Biochemist: This site on a YdhG-like domain-containing protein from Propionibacteriales mixes tyrosine and proline rings with lysines and exposed backbone. How does an antibody Fv cover the rings while satisfying the polar groups?

The target is: MAESEFANVDDYLATQPAEVREVLENVRQVLHDAVPGAGETISYNMPTLTLDDKPLLYFSGWKQHISLYPIPPVDEDLAAAITPYIAGKGTLKFPLQEPIPYDLVARIAGAFVAGRGK

The starting design is: VH: QVQLQQSGPGLVKPSQTLSLTCGISGDSIDSNGQAWNWLRQSPSRGLEWLGRTIPFIDNLNDYAVSMKSRITINPDTSRNQFSLQLNSVTPEDTAVYYCAREDTDGGYLPADGLDVWGRGTLVTVSS VL: QSVLTQPPSASGTPGQRVTISCSGSSSNIGSKFVNWYQQVPGKPPKLLIYYDNERPSGVSDRFSGSKSGTSASLAISGLQSEDEADYYCEALYGSRDLPVFGGGTKLTVL

Predicted starting complex, target first:
């Protein structure tokens, strides 16, 4: 929440505690692997993945979890898979005390891409 | 389809609190990918952004640097509305106040642009 | 005064192409998206262009946006009398994407 402004995702990650930073770096890599051609920026003071220079999704680190925003349109199988992580109408929260489901994060990234322009 | 209905008093005395409410119809305040903004417009300062509430990002609020010490924006999910409170007003706060939605086509991705506006409320700050 | 600088007025005759400029800096126009709004007197602003050059549904393709460096431009082709209005540019700035507006341009159709 800092009043700090971040120039890029690296600057944001440098402010995170080591355990959160490690998870966020893994999430970051998974997202880029899942979305070829994706770029990065900072929007709403948090890491933002872009496609064609437009925001695609946001992600952030917290004391006890990491989050993805928003929730994209999903098919029935993916809807069932993300249900344990839904927090409110627009947030997916992944507790740090449990293994992060990186394969699910990749599927979510795919859903964001599939939902664009449709 | 989406409409914003503003309400609140048109006359406020100096040093008091300006309070306005923006009701939302045709959409939900906590809908995915939307931000809800307050702005104002006066002949001397033109169009000014005041702040926003962003429910889908853990109800994040952002305020203009010049307004941070005096402004509060509150979402109210049960009434499907959001409010503006501006403390310690002076005559220089006299303006037409607008609420506005930020959304994209499709309604799930974050928007960049104020696509739906309220009709405006003239608020005069005078003794 | 305004963070973004627009000419205070512009004019054209029906059928002409008119452009309205918006000058900013590397911290706003130079690195973030620009939006444009049309305001007919007595009414609230209406979104005309977003993401530098995209039009919302219902906005005529006579309106187009462009950006170069730290300057943005709104072009109106085939000028019509109903285009007479005030036009505002908006850009985002900083890591929070906070909006800033230009001072507005009053377009007169002669």

Structural biologist: Every structure and outcome here is a model's prediction, not a measurement. Numbering is sequential along each chain; binder residues are marked heavy or light, and the rest are the target's.

Biochemist: What do heavy D30E, heavy I57F and light F33Y do?

Structural biologist: Heavy D30 forms a salt bridge with target K89, heavy I57 lies against Y44, M46 and Y69, and light F33 meets K54. The variant comes out behind in the prediction. Heavy F57 adds Y58 and light Y33 hydrogen-bonds to the D53 backbone, but losing the salt bridge may outweigh both.

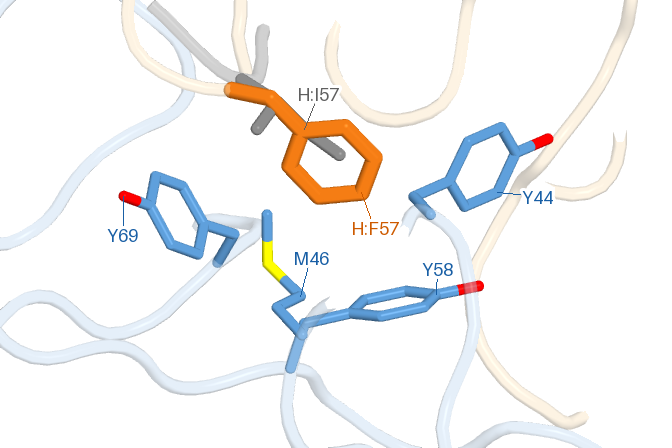
Heavy I57F, old side chain gray and new orange, with target Y44, M46, Y58 and Y69 in blue. Throughout, dashed lines are the polar contacts of just the one model drawn; the text follows the consensus of the predictions, so the two can differ.

Biochemist: And heavy N32E with light G94R and light D97S?

Structural biologist: Heavy N32 touches P70 and hydrogen-bonds to the I71 backbone, light G94 grazes E5, and light D97 hydrogen-bonds to S43. The predicted effect is strongly negative. No reliable binding arrangement emerges, so contacts cannot explain it.

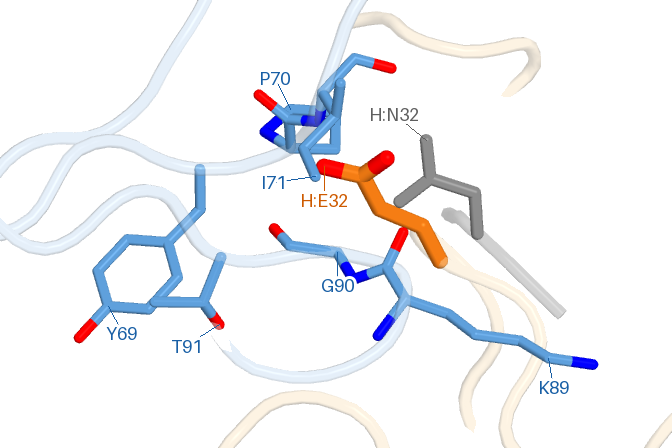
Heavy N32E overlaid on the earlier pose, near target P70, I71 and K89.

Biochemist: What about heavy N59G, heavy D103Y and heavy T104S?

Structural biologist: None of the original residues touches the target consistently, and the predicted effect is neutral. Their replacements make no lasting contact either, which probably explains it.

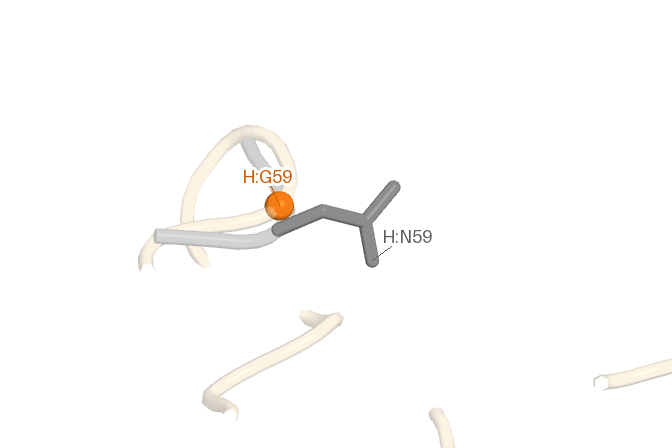
Heavy N59G, with no target residue close enough to draw.

Biochemist: Heavy N32K, heavy L109K and light R96Y?

Structural biologist: Heavy N32 engages P70 and I71, heavy L109 brushes L56 and R116, and light R96 rests on N45. This variant comes out far behind in the prediction. Heavy K32 keeps the backbone bond and light Y96 gains contacts, but heavy K109 has no stable partner, and heavy F56 loses Y69 and T91. The added lysines may suit this partly basic surface poorly.

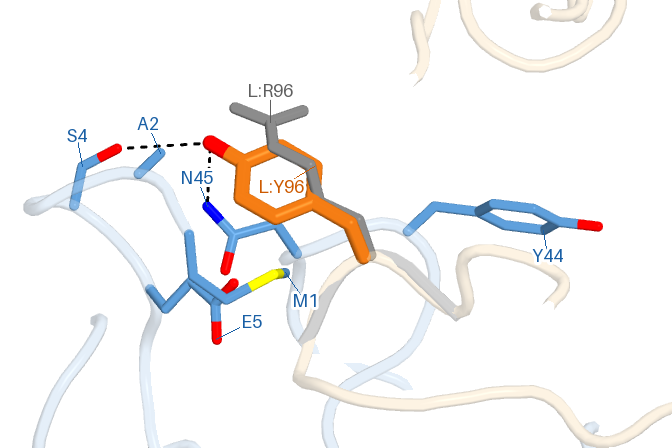
Light R96Y with target E5, Y44 and N45.

Biochemist: How does heavy F56L with light D97Q fare?

Structural biologist: Heavy F56 covers Y69 and P70, its backbone bonding to T91, while light D97 bonds to S43. The predicted effect is large and negative. The placement is too uncertain to read, so blaming either the lost ring or the lost carboxylate would be a guess.

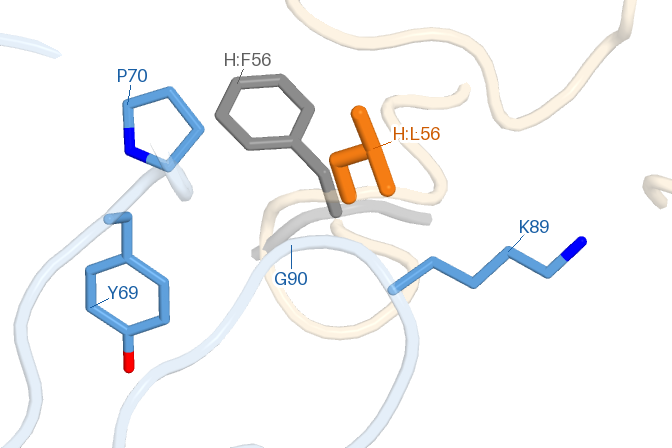
Heavy F56L with target Y69, P70, K89 and G90.

Biochemist: And heavy I57L with heavy D105Y?

Structural biologist: Heavy I57 sits among Y44, M46 and Y69; heavy D105 has no regular partner. The variant comes out ahead in the prediction and becomes the parent, the design that further mutations build on. Heavy L57 adds Y58, heavy Y105 reaches P70, and heavy D58 picks up W62. Broader nonpolar packing probably helps, though neither mutation can take sole credit.

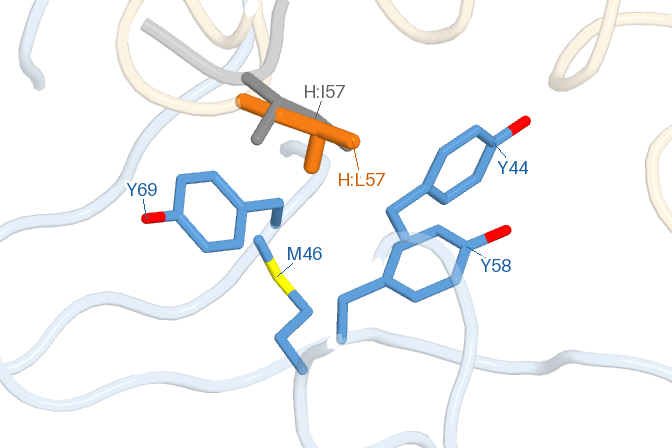
Heavy I57L among target Y44, M46, Y58 and Y69.

Biochemist: What happens with heavy Y105F and heavy Y108H?

Structural biologist: In this parent, heavy Y105 rests on P70, and heavy Y108 only skims P70, F112 and G117. The variant comes out level in the prediction. Heavy F105 retains P70 and heavy H108 stays peripheral, suggesting neither hydroxyl matters much here.

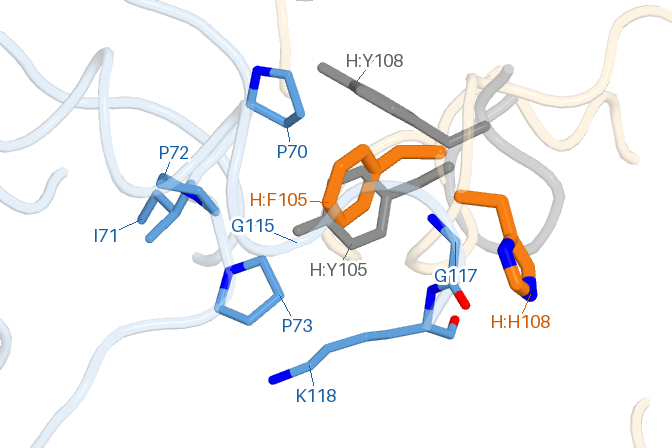
Heavy Y108H and heavy Y105F near target P70, P73 and G117.

Biochemist: Heavy N32D, heavy Y105A and light S95A?

Structural biologist: Heavy N32 bonds to I71, heavy Y105 covers P70, and light S95 bonds to Y44 and N45. The predicted effect is negative. The backbone bonds survive, but heavy A105 leaves P70 and light A95 lacks the hydroxyl that bonded to N45. Either loss could contribute, as could the new charge.

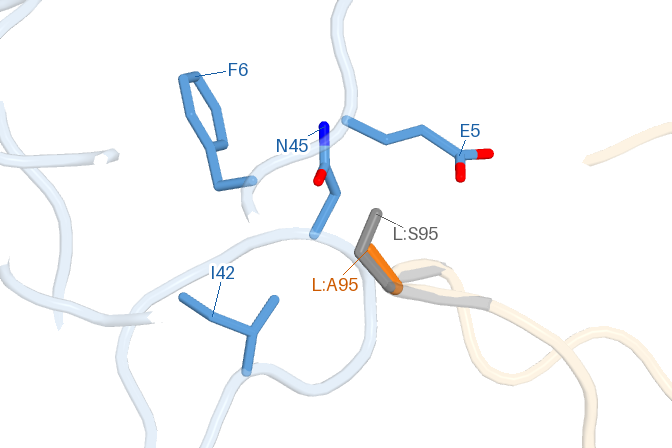
Light S95A with target E5, F6, I42 and N45.

Biochemist: What of heavy Y105D, light F33H and light P99A?

Structural biologist: Heavy Y105 lies on P70, light F33 now just grazes D53 and K54, and light P99 has no persistent contact. The prediction puts this variant behind. Heavy D105 scarcely reaches P70, light H33 brushes D53, and light A99 stays uninvolved. Losing the ring against P70 is a plausible cause.

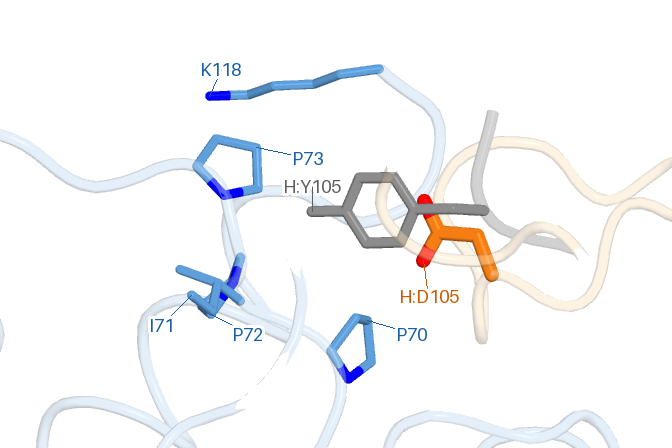
Heavy Y105D near target P70, I71, P72 and P73.

Biochemist: And heavy D103I, heavy D112H and light F33Y?

Structural biologist: Neither aspartate holds a target contact, and light F33 only skims D53 and K54. The predicted effect is positive, and all three pass into the new parent. Heavy H112 meets Y44, while light Y33 lies on P55 and bonds to the D53 backbone. Heavy Y105 shifts from P70 toward K54 and G117, and heavy Y108 bonds to the F112 backbone. Shedding two charges may help heavy CDR3 settle. Light F33Y also appears in a variant that falls behind, so its own share is unclear.

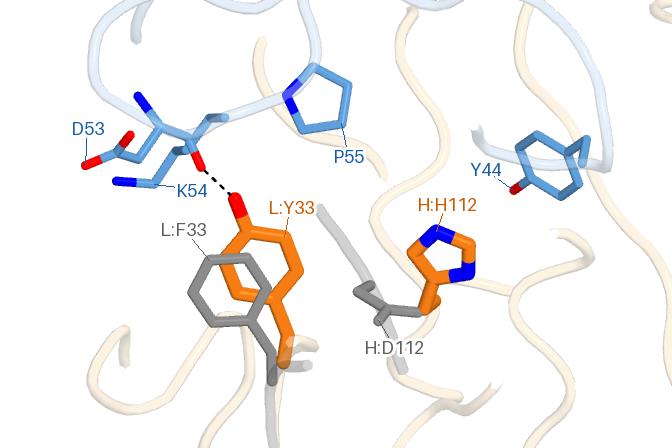
Light F33Y and heavy D112H with target Y44, D53, K54 and P55.

Biochemist: How about heavy I54F, heavy Y105Q and heavy Y108F?

Structural biologist: Heavy I54 touches Y44; heavy Y105 meets K54, R116 and G117; heavy Y108 spans P70, P72, P73, F112 and G115. The prediction is essentially unchanged. Both phenylalanines preserve the packing, while heavy Q105 makes only glancing contact. New hydrogen bonds to Y44 elsewhere may offset the losses.

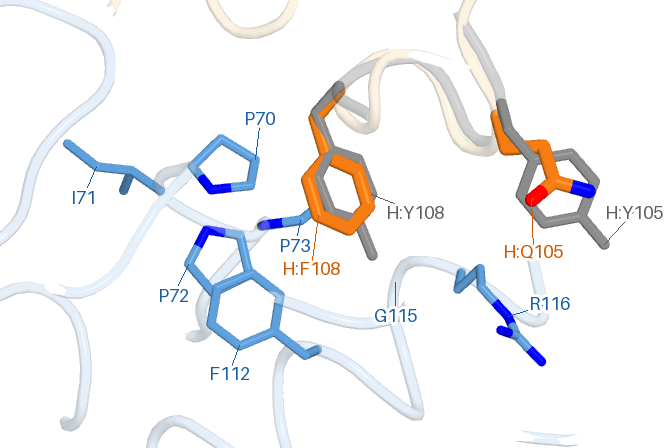
Heavy Y108F and heavy Y105Q near target P70, P73, F112 and R116.

Biochemist: Heavy F56W with heavy Y108R?

Structural biologist: Heavy F56 contacts Y69, P70, G90 and T91, and heavy Y108 covers the prolines and F112. In the prediction, the pair comes out far behind. Heavy W56 gains Y58 but loses G90 and the T91 bond; heavy R108 makes only a bond to the G117 backbone. Uncovering the prolines, fitting a bulkier ring, or both may be costly.

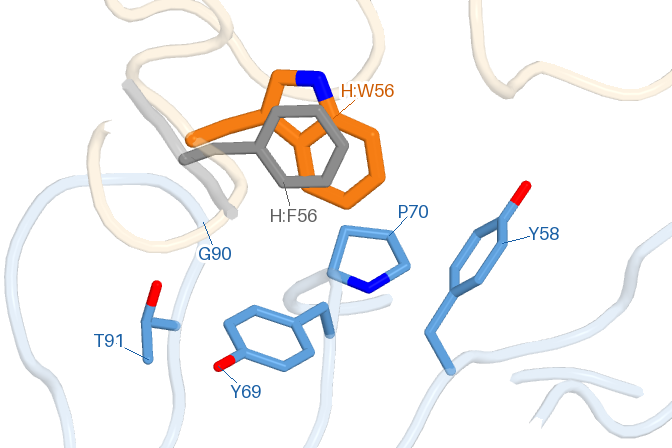
Heavy F56W with target Y58, Y69, P70, G90 and T91.

Biochemist: What do heavy D58N and heavy E102D change?

Structural biologist: Heavy D58 touches W62, bonds to Y69 and pairs with K93, whereas heavy E102 grazes Y44. The predicted effect is neutral. Heavy N58 keeps only W62 and heavy D102 remains marginal, so that salt bridge seems dispensable, or is offset by a new bond from heavy H112 to Y44.

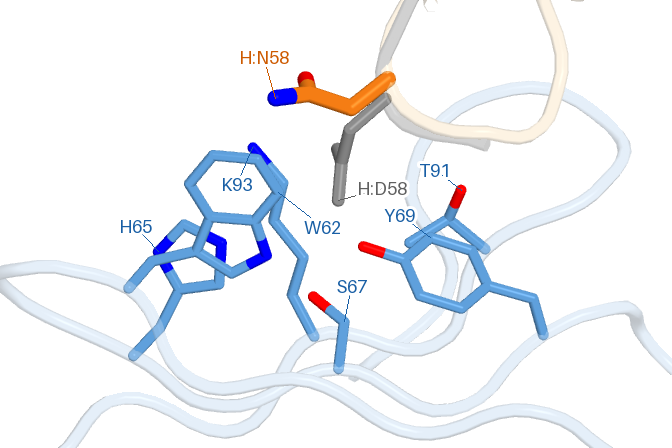
Heavy D58N with target W62, Y69 and K93.

Biochemist: And heavy Y105F with light Y33A?

Structural biologist: Heavy Y105 lies along K54, R116 and G117, and light Y33 holds D53 and P55. This variant comes out behind in the prediction. Light A33 loses contact, heavy F105 moves onto L56, Y58, P70 and F112, and heavy Y108 loses P70 and its F112 bond. Since an earlier variant tolerates heavy Y105F, the alanine is the likelier cause, though the parents differ.

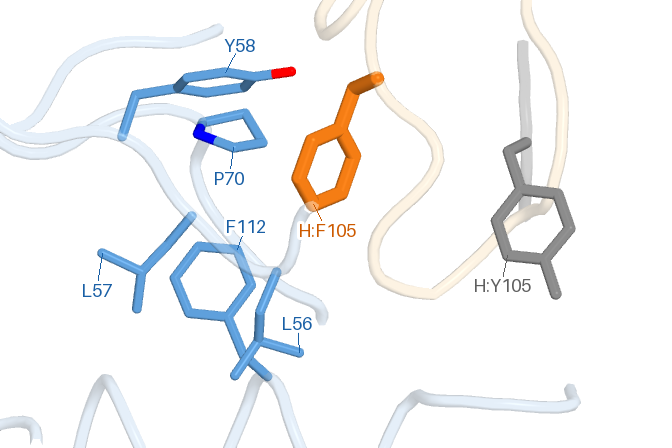
Heavy Y105F, with the old binder overlaid on the new pose, near target L56, Y58, P70 and F112.

Biochemist: Which design is best overall?

Structural biologist: The one carrying heavy I57L, heavy D103I, heavy D105Y, heavy D112H and light F33Y. It comes out far ahead of the start in the prediction, with a confidently modelled interface.

Its sequence is: VH: QVQLQQSGPGLVKPSQTLSLTCGISGDSIDSNGQAWNWLRQSPSRGLEWLGRTIPFLDNLNDYAVSMKSRITINPDTSRNQFSLQLNSVTPEDTAVYYCAREITYGGYLPAHGLDVWGRGTLVTVSS VL: QSVLTQPPSASGTPGQRVTISCSGSSSNIGSKYVNWYQQVPGKPPKLLIYYDNERPSGVSDRFSGSKSGTSASLAISGLQSEDEADYYCEALYGSRDLPVFGGGTKLTVL

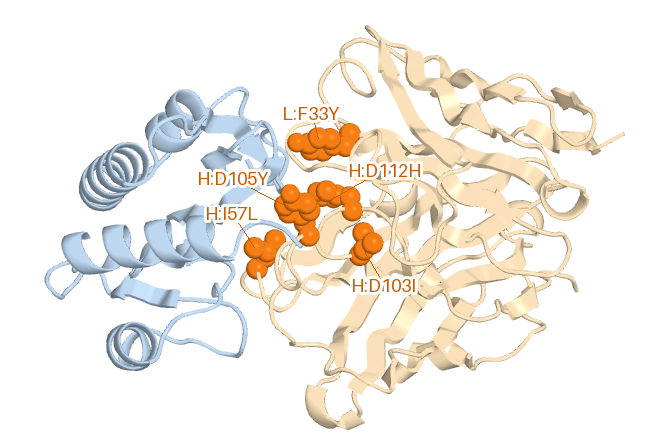
The final complex, target pale blue and binder pale orange, with side chains that differ from the start as orange spheres.

Biochemist: So what does this target want from a binder?

Structural biologist: The predictions favor nonpolar and aromatic cover for its rings: leucine at heavy 57 against Y44 and Y69, histidine at heavy 112 on Y44, phenylalanine at heavy 56 against Y69 and P70, and tyrosine or phenylalanine at heavy 108 over the prolines. A ring at heavy 105 seems useful while it covers P70, but glutamine is tolerated once heavy Y108 does that job.

Around this core they favor polar partners: heavy D30 for K89, heavy N32 and light Y33 for exposed backbone, light S95 for N45 and light D97 for S43. The charge at heavy 58 appears optional. They disfavor variants that put a charge at heavy 32, put basic residues at heavy 108 or 109, resize heavy F56, or trim light Y33 or light S95 to alanine. Because the mutations come in groups, each single-position preference remains an inference.